The target was the self-protective colicin-like immunity protein from Actinomycetes: MTTHGEHRIRTWRRPSEVTPGSAVARQLDLMRRLVDGHLTGPDFARAWLAARRDLLHGGERVREPFERALSEVFYLLDDYPIDPALRSPGDTTDEQLHQGVRDALAKLADLER

The starting design was an 83-residue minibinder: SELIRKIKKAMKDFEEFRKSAKDPKIIEAIDKSLKALDELLKEVKRAEEEAGDEFEGSDESEALKLFFIFLRIELEDLVLANQ

Modelled complex:
């Protein structure tokens, strides 16, 4: 009788190394869609955070400074209420989220050099 | 810790919202999510005590932060549904 499937850790140093179809690949696609205006902040938050949960469960990891760029997006979302009516001073705004994701993508592009 | 502070703040905010909610289904859902937040708070305290300085940045801390944020989103959606 076999047990459940084998769990493996995948680690990438730059976006070009990321396996298509992975949770990290989805996070990157969602970030591009947000900055291109094809995704709202709340829809981005839901999907990007779900992908982050999936990567932890599936054993996906990224190295510094790739990891730091993604963590900065996570910190923005940590203070980002999806309901605009529940936002307080000091919470992440839609504009701060968009700008922070643009900055993260720029840092990730630099890793390809 | 910052995660503990955020959980406690969310519990207070949504306990206050609960007082104004009128739909019994929404009240029941809020109560379930608040109970889940209380259990999460206990788990975070336990995990921080066991891991000490190693808790921050660990896979466990990330999973607990994510679980908190998803509970907060659920509660935010309940506020929207009540409006």
């Amino acid at each position: 009788m076999t047990t459940h499937g084998e769990h493996r850790i995948r680690t990438w140093r730059r976006p070009s190394e990321v396996t298509p179809g992975s949770a990290v690949a989805r996070q990157l696609d969602l970030m591009r869609r947000l900055v291109d205006g094809h995704l709202t902040g709340p829809d981005f938050a839901r999907a990007w955070l779900a992908a982050r949960r999936d990567l932890l469960h599936g054993g996906e990891r990224v190295r510094e400074p790739f990891e730091r760029a993604l963590s900065e997006v996570f910190y923005l979302l940590d203070d980002y209420p999806i309901d605009p009516a529940l936002r307080s001073p000091g919470d992440t705004t839609d504009e701060q989220l968009h700008q922070g994701v643009r900055d993260a993508l720029a840092k990730l592009a630099d890793l390809e050099r | 810790s910052e995660l503990i502070r955020k959980i406690k703040k969310a519990m207070k905010d949504f306990e206050e919202f609960r007082k104004s909610a009128k739909d019994p289904k929404i009240i029941e859902a809020i109560d379930k999510s608040l109970k889940a937040l209380d259990e999460l708070l206990k788990e975070v305290k336990r995990a921080e005590e066991e891991a000490g300085d190693e808790f921050e940045g660990s896979d466990e801390s990330e999973a607990l932060k994510l679980f908190f944020i998803f509970l907060r989103i659920e509660l935010e959606d309940l506020v929207l549904a009540n409006q």

The site combined a hydrophobic patch around target Leu49 and Phe74, basic side chains at Arg46, Arg52 and Arg53, and acidic Asp78 and Asp79, which led into a loop from Tyr80 to Asp83. The binder met it with its third helix, helped by Lys6 from its first. All structures and outcomes described here were computed, not measured. Each trial made one or two swaps in the parent sequence, meaning the best binder up to that point.

Once Asp59Arg and Glu62Gln were introduced in trial 1, the predicted interaction strengthened, and both were kept. Early in the third helix, binder Asp59 had only grazed target Arg61, whereas arginine lay against it despite their shared charge. Binder residue 62 traded a salt bridge with target Arg52 for a hydrogen bond and left target Leu56. This trial alone could not divide the credit.

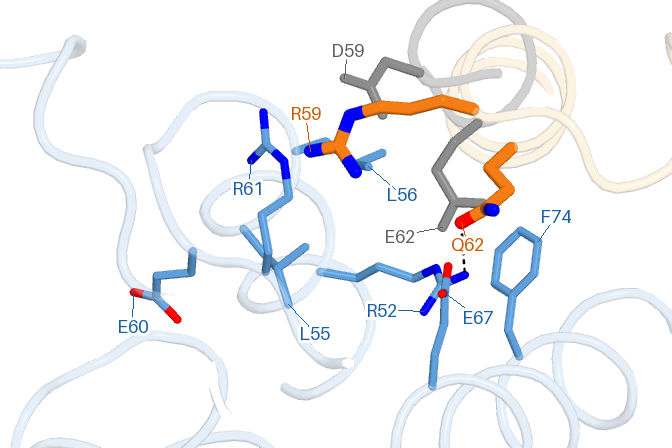
Asp59Arg and Glu62Gln near target Arg52, Leu56 and Arg61, with old side chains gray, new ones orange and target residues blue. Throughout, dashed lines are the polar contacts of just the one model drawn; the discussion ignores those that don't recur across predictions.

Judged against the parent sequence, trial 2's Lys65Arg and Phe67Glu variant had a firmer modelled hold and replaced it. Binder Lys65 had rested on target Phe74; arginine also reached target Tyr75 and formed a salt bridge with Asp78. Binder residue 67 had no consistent partner before or after, though its swap may still have contributed.

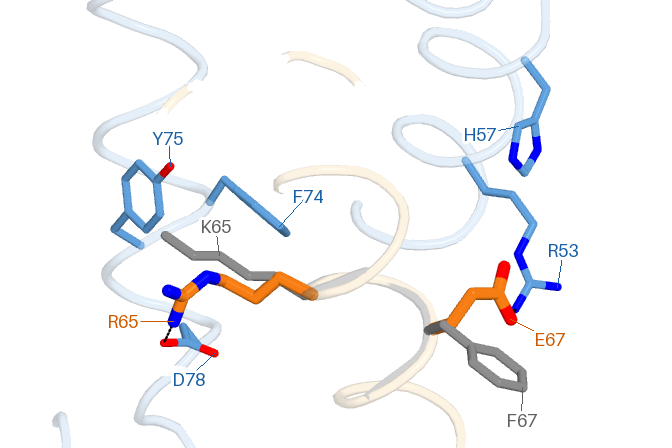
Lys65Arg and Phe67Glu with target Arg53, Phe74, Tyr75 and Asp78.

In trial 3, the Lys25Glu and Gln62Glu variant was predicted to perform about on par with the parent sequence, which stayed. Binder residue 25, in the second helix, remained off the interface. Binder Glu62 recovered its salt bridge with target Arg52 but sat near the target's acidic Glu67, so attraction and repulsion may have offset each other.

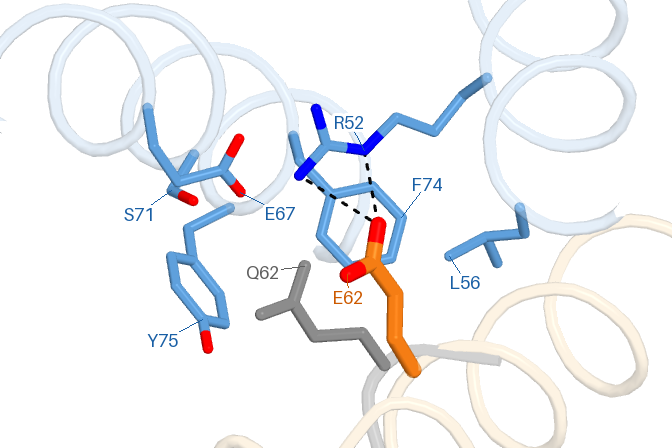
Gln62Glu among target Arg52, Leu56, Glu67 and Phe74.

When Arg59Thr was applied in trial 4, contact with the target was expected to weaken, and the swap was dropped. Binder Arg59 had hydrogen-bonded to the backbone of target Leu55 and Leu56 while leaning on Leu56 and Arg61. Threonine kept none of this, probably because it was too short to span the gap.

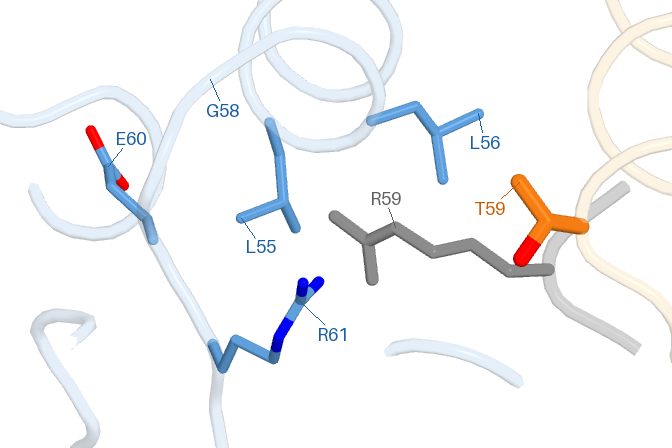
Arg59Thr beside target Leu55, Leu56 and Arg61.

Once trial 5 introduced Arg59Glu and Leu66Tyr, the computed interaction weakened greatly, and neither was kept. Binder Glu59 lost touch with the target. Binder Leu66 had nestled among target Leu49, Arg52, Arg53 and Phe74; tyrosine hydrogen-bonded to Arg52 and reached Leu56 but gave up Leu49 and Arg53. Its ring may have fitted poorly, although either swap could have done damage.

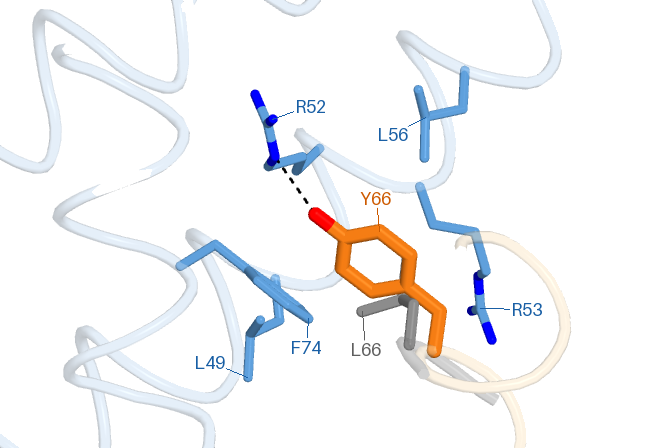
Leu66Tyr among target Leu49, Arg52, Arg53, Leu56 and Phe74.

Trial 6's Leu75Tyr variant had a firmer predicted hold than the parent sequence and took its place. Neither side chain at this third-helix position engaged the target. Elsewhere, binder Gln62 gained a hydrogen bond to target Ser71 and contact with target Tyr75, while binder Glu76 settled against target Asp83, suggesting an indirect effect.

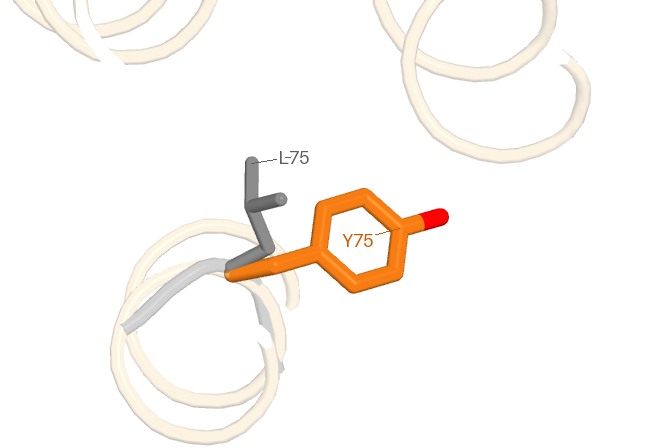
Leu75Tyr, with no target residue near enough to draw.

Arg59Glu, alone in trial 7, performed worse than the parent sequence in the prediction and was set aside. Glutamate formed a salt bridge with target Arg61 but lost the hydrogen bonds to the backbone of target Leu55 and Leu56. Arginine can donate to backbone carbonyls and glutamate cannot, which apparently mattered more than matching the nearby charge.

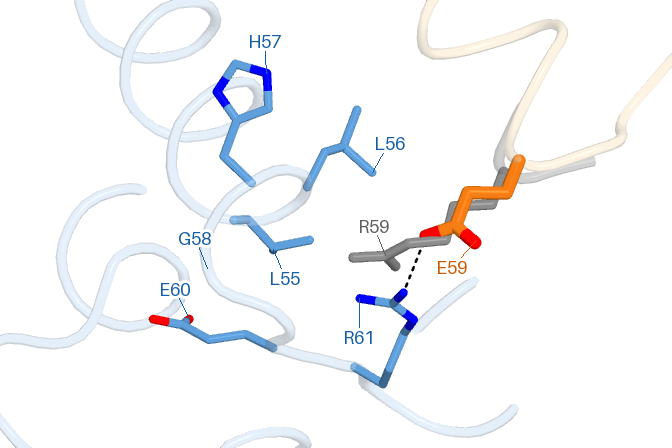
Arg59Glu beside target Leu55, Leu56, Gly58 and Arg61.

With Asp77Trp applied in trial 8, binding was expected to weaken sharply, so aspartate stayed. Late in the third helix, binder Asp77 had formed a salt bridge with target Arg46. Tryptophan lay against the same arginine, but its bulky neutral ring seemed a poor substitute for the charge pair.

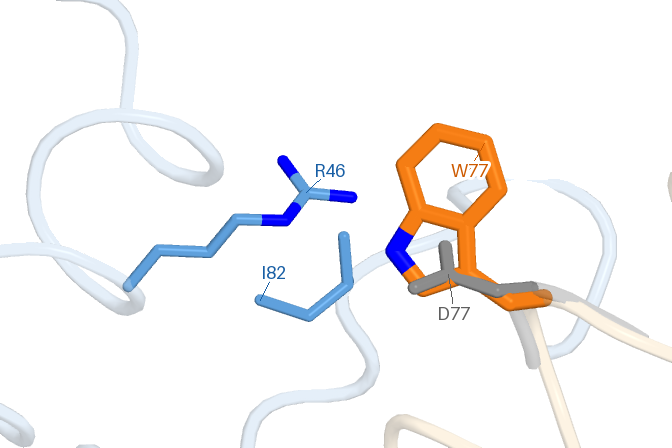
Asp77Trp with target Arg46 and Ile82.

Once Arg65His and Phe70Ile were introduced in trial 9, the modelled interaction weakened, and both were discarded. Binder His65 made a hydrogen bond to target Asp78 in place of the salt bridge and no longer reached target Tyr75. Binder Phe70 had covered target Leu49, Ala50 and Arg53, whereas isoleucine merely brushed Arg53. Either loss could explain the result.

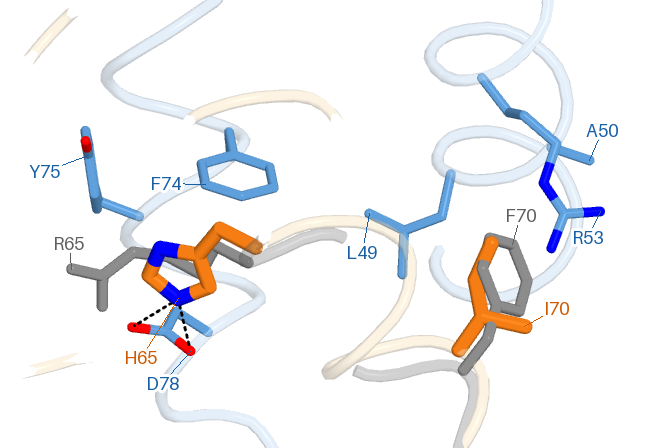
Arg65His and Phe70Ile facing target Leu49, Ala50, Arg53, Tyr75 and Asp78.

Judged against the parent sequence, trial 10's Leu66Gln variant had a far looser computed hold and was rejected. Glutamine hydrogen-bonded to target Arg52 and the backbone of Leu49, but lost leucine's contact with Arg53 and Phe74. New polar bonds apparently could not repay the loss of nonpolar packing here.

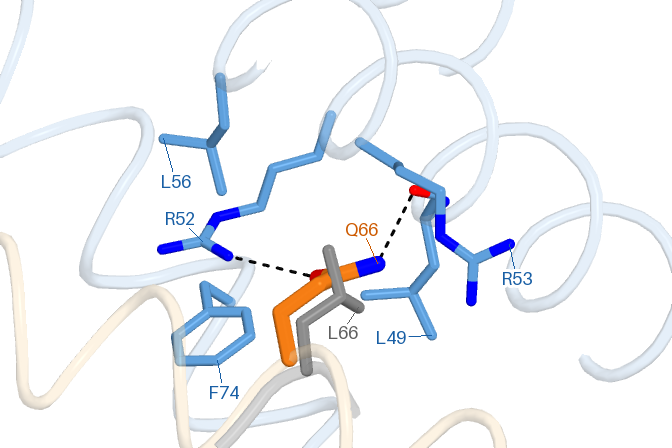
Leu66Gln among target Leu49, Arg52, Arg53 and Phe74.

In trial 11, Arg72Asp was predicted to perform worse than the parent sequence and was not kept. From the middle of the third helix, binder Arg72 had hydrogen-bonded to the backbone of target Leu77 and Asp78. Aspartate made no lasting contact, plausibly because it was short, could not donate those bonds and faced an acidic region.

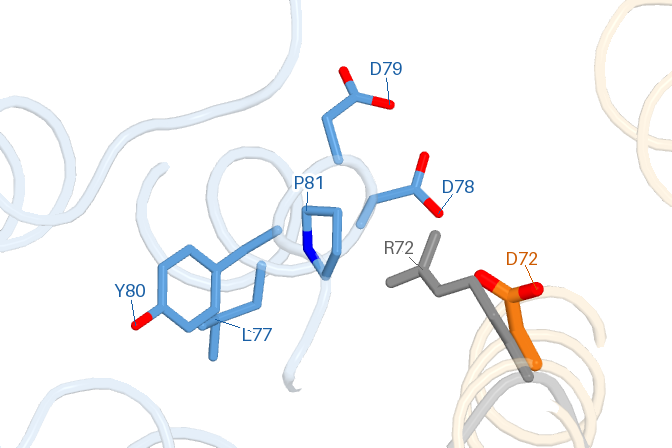
Arg72Asp near target Leu77, Asp78, Asp79 and Tyr80.

When Phe68Ala was applied in trial 12, binding was expected to strengthen, and the swap joined the parent sequence. This third-helix position had no regular target contact in either form. Binder Arg72 gained a hydrogen bond to the backbone of target Tyr80, and binder Glu2 no longer sat near target Asp78, but some packing against target Asp83 and Leu86 disappeared. These mixed changes did not clearly explain the gain.

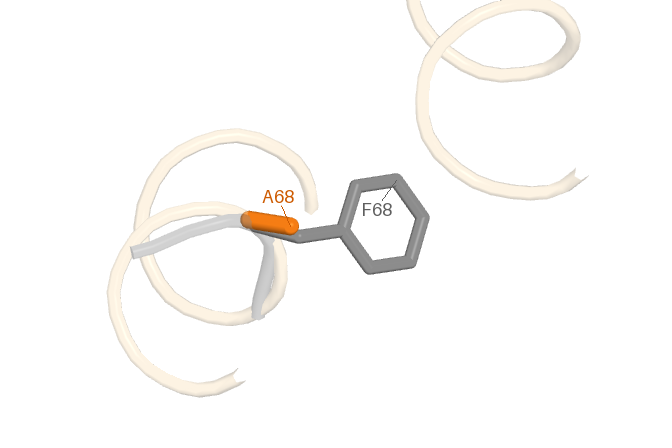
Phe68Ala, with no target residue within drawing range.

Once Lys32Glu was introduced in trial 13, the predicted interaction persisted essentially unaltered, and the parent sequence stood. Binder residue 32 lay in the second helix, off the interface, and reversing its charge changed no contacts.

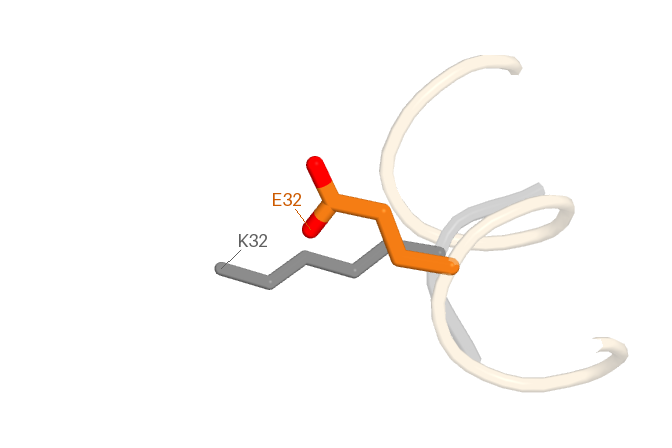
Lys32Glu, with no target residue close enough to appear.

Trial 14's Arg72Pro variant had a far looser modelled hold than the parent sequence and was discarded. Arginine's hydrogen bonds to the backbone of target Leu77, Asp78 and Tyr80 vanished, the binder shifted on the target, and binder Ile69 left target Phe74. Proline lacks a backbone amide hydrogen and may also have distorted the binding helix.

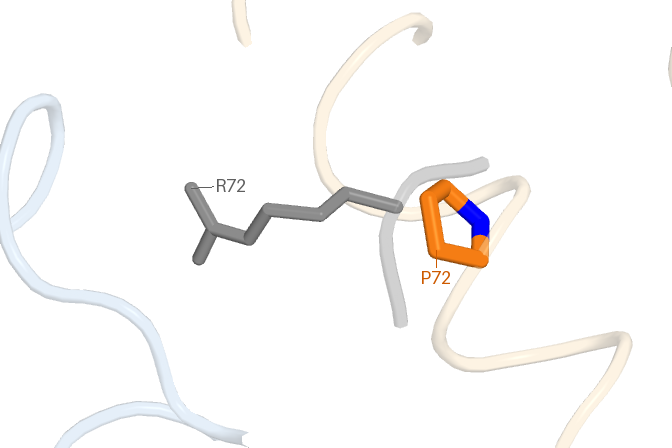
Arg72Pro, with the old binder overlaid on the new pose and no target residue near enough to draw.

In trial 15, the Leu66Ala and Glu67Asp variant was computed to perform worse than the parent sequence and was dropped. Binder Glu67 by then had a salt bridge with target Arg53, which aspartate preserved. Alanine still touched target Arg53 and Phe74 but lost Leu49 and Arg52, making an underfilled patch a plausible cause, though the swaps were not separated.

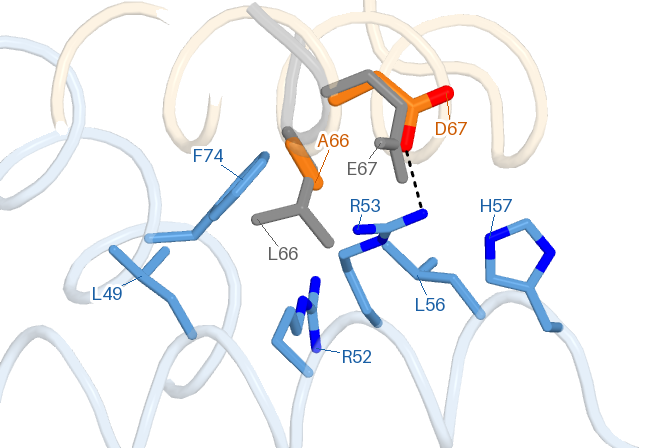
Leu66Ala and Glu67Asp with target Leu49, Arg52, Arg53 and Phe74.

With Phe70Glu applied in trial 16, binding was expected to remain about the same, so phenylalanine stayed. The ring's packing against target Leu49, Ala50 and Arg53 gave way to a salt bridge with Arg53, while binder Glu67 lost its own bridge to that residue. The position seemed able to use either aromatic packing or charge pairing.

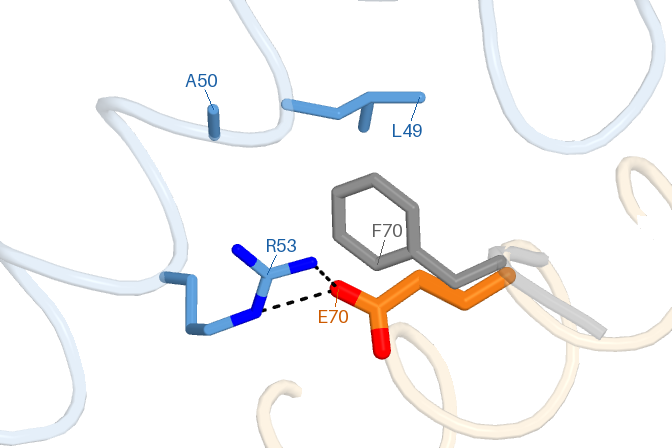
Phe70Glu beside target Leu49, Ala50 and Arg53.

Once Leu66Asp was introduced in trial 17, the predicted interaction weakened greatly, and leucine was retained. The variant could not be placed reliably on the target, so its contacts were unknown. A short, charged side chain was probably costly where leucine had met target Leu49 and Phe74, even with Arg52 and Arg53 nearby.

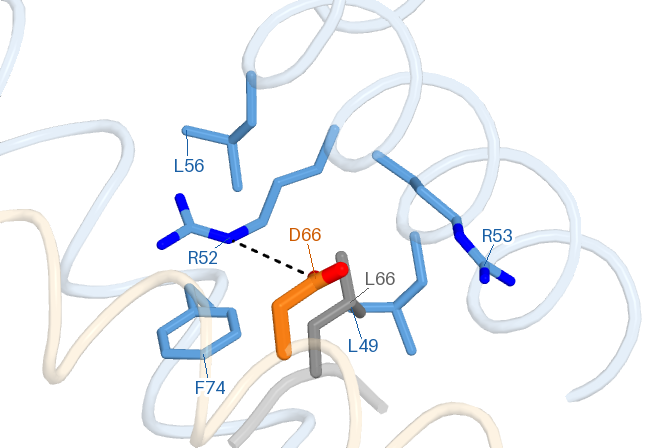
Leu66Asp with target Leu49, Arg52, Arg53 and Phe74.

The best design overall came from trial 12: SELIRKIKKAMKDFEEFRKSAKDPKIIEAIDKSLKALDELLKEVKRAEEEAGDEFEGSRESQALRLEAIFLRIEYEDLVLANQ

It carried Asp59Arg, Glu62Gln, Lys65Arg, Phe67Glu, Phe68Ala and Leu75Tyr, and was predicted to bind far better than the start, with a confidently modelled interface.

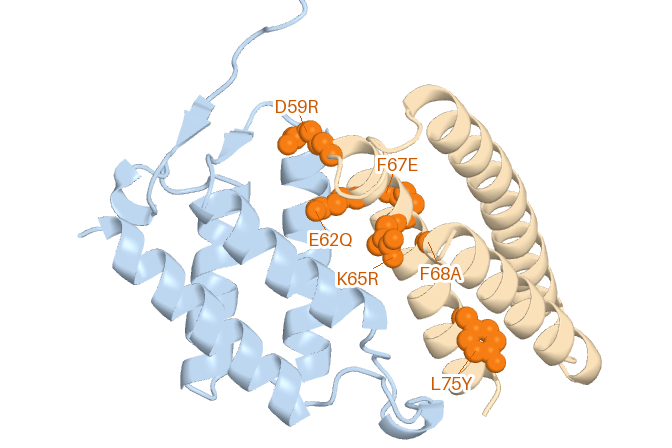
The final complex, with the target pale blue, the binder pale orange and side chains differing from the start as orange spheres.

For this target, the predictions favored a helix with leucine at binder position 66, against target Leu49 and Phe74, flanked by long polar side chains. Arginine suited binder positions 59 and 72, where it reached the target backbone, and aspartate suited 77, opposite target Arg46. Arginine at binder 65, facing target Asp78, was supported only by paired swaps. Binder Lys6, Ile69, Ile73 and Glu76 also carried contacts but were never varied.

Binder position 70 accepted phenylalanine or glutamate, 62 appeared to accept glutamine or glutamate, and Ala68 and Tyr75 helped without directly engaging the target. The predictions disfavored polar or acidic replacements at binder 66, and possibly much smaller or larger ones, along with threonine or glutamate at 59, tryptophan at 77, and aspartate or especially proline at 72.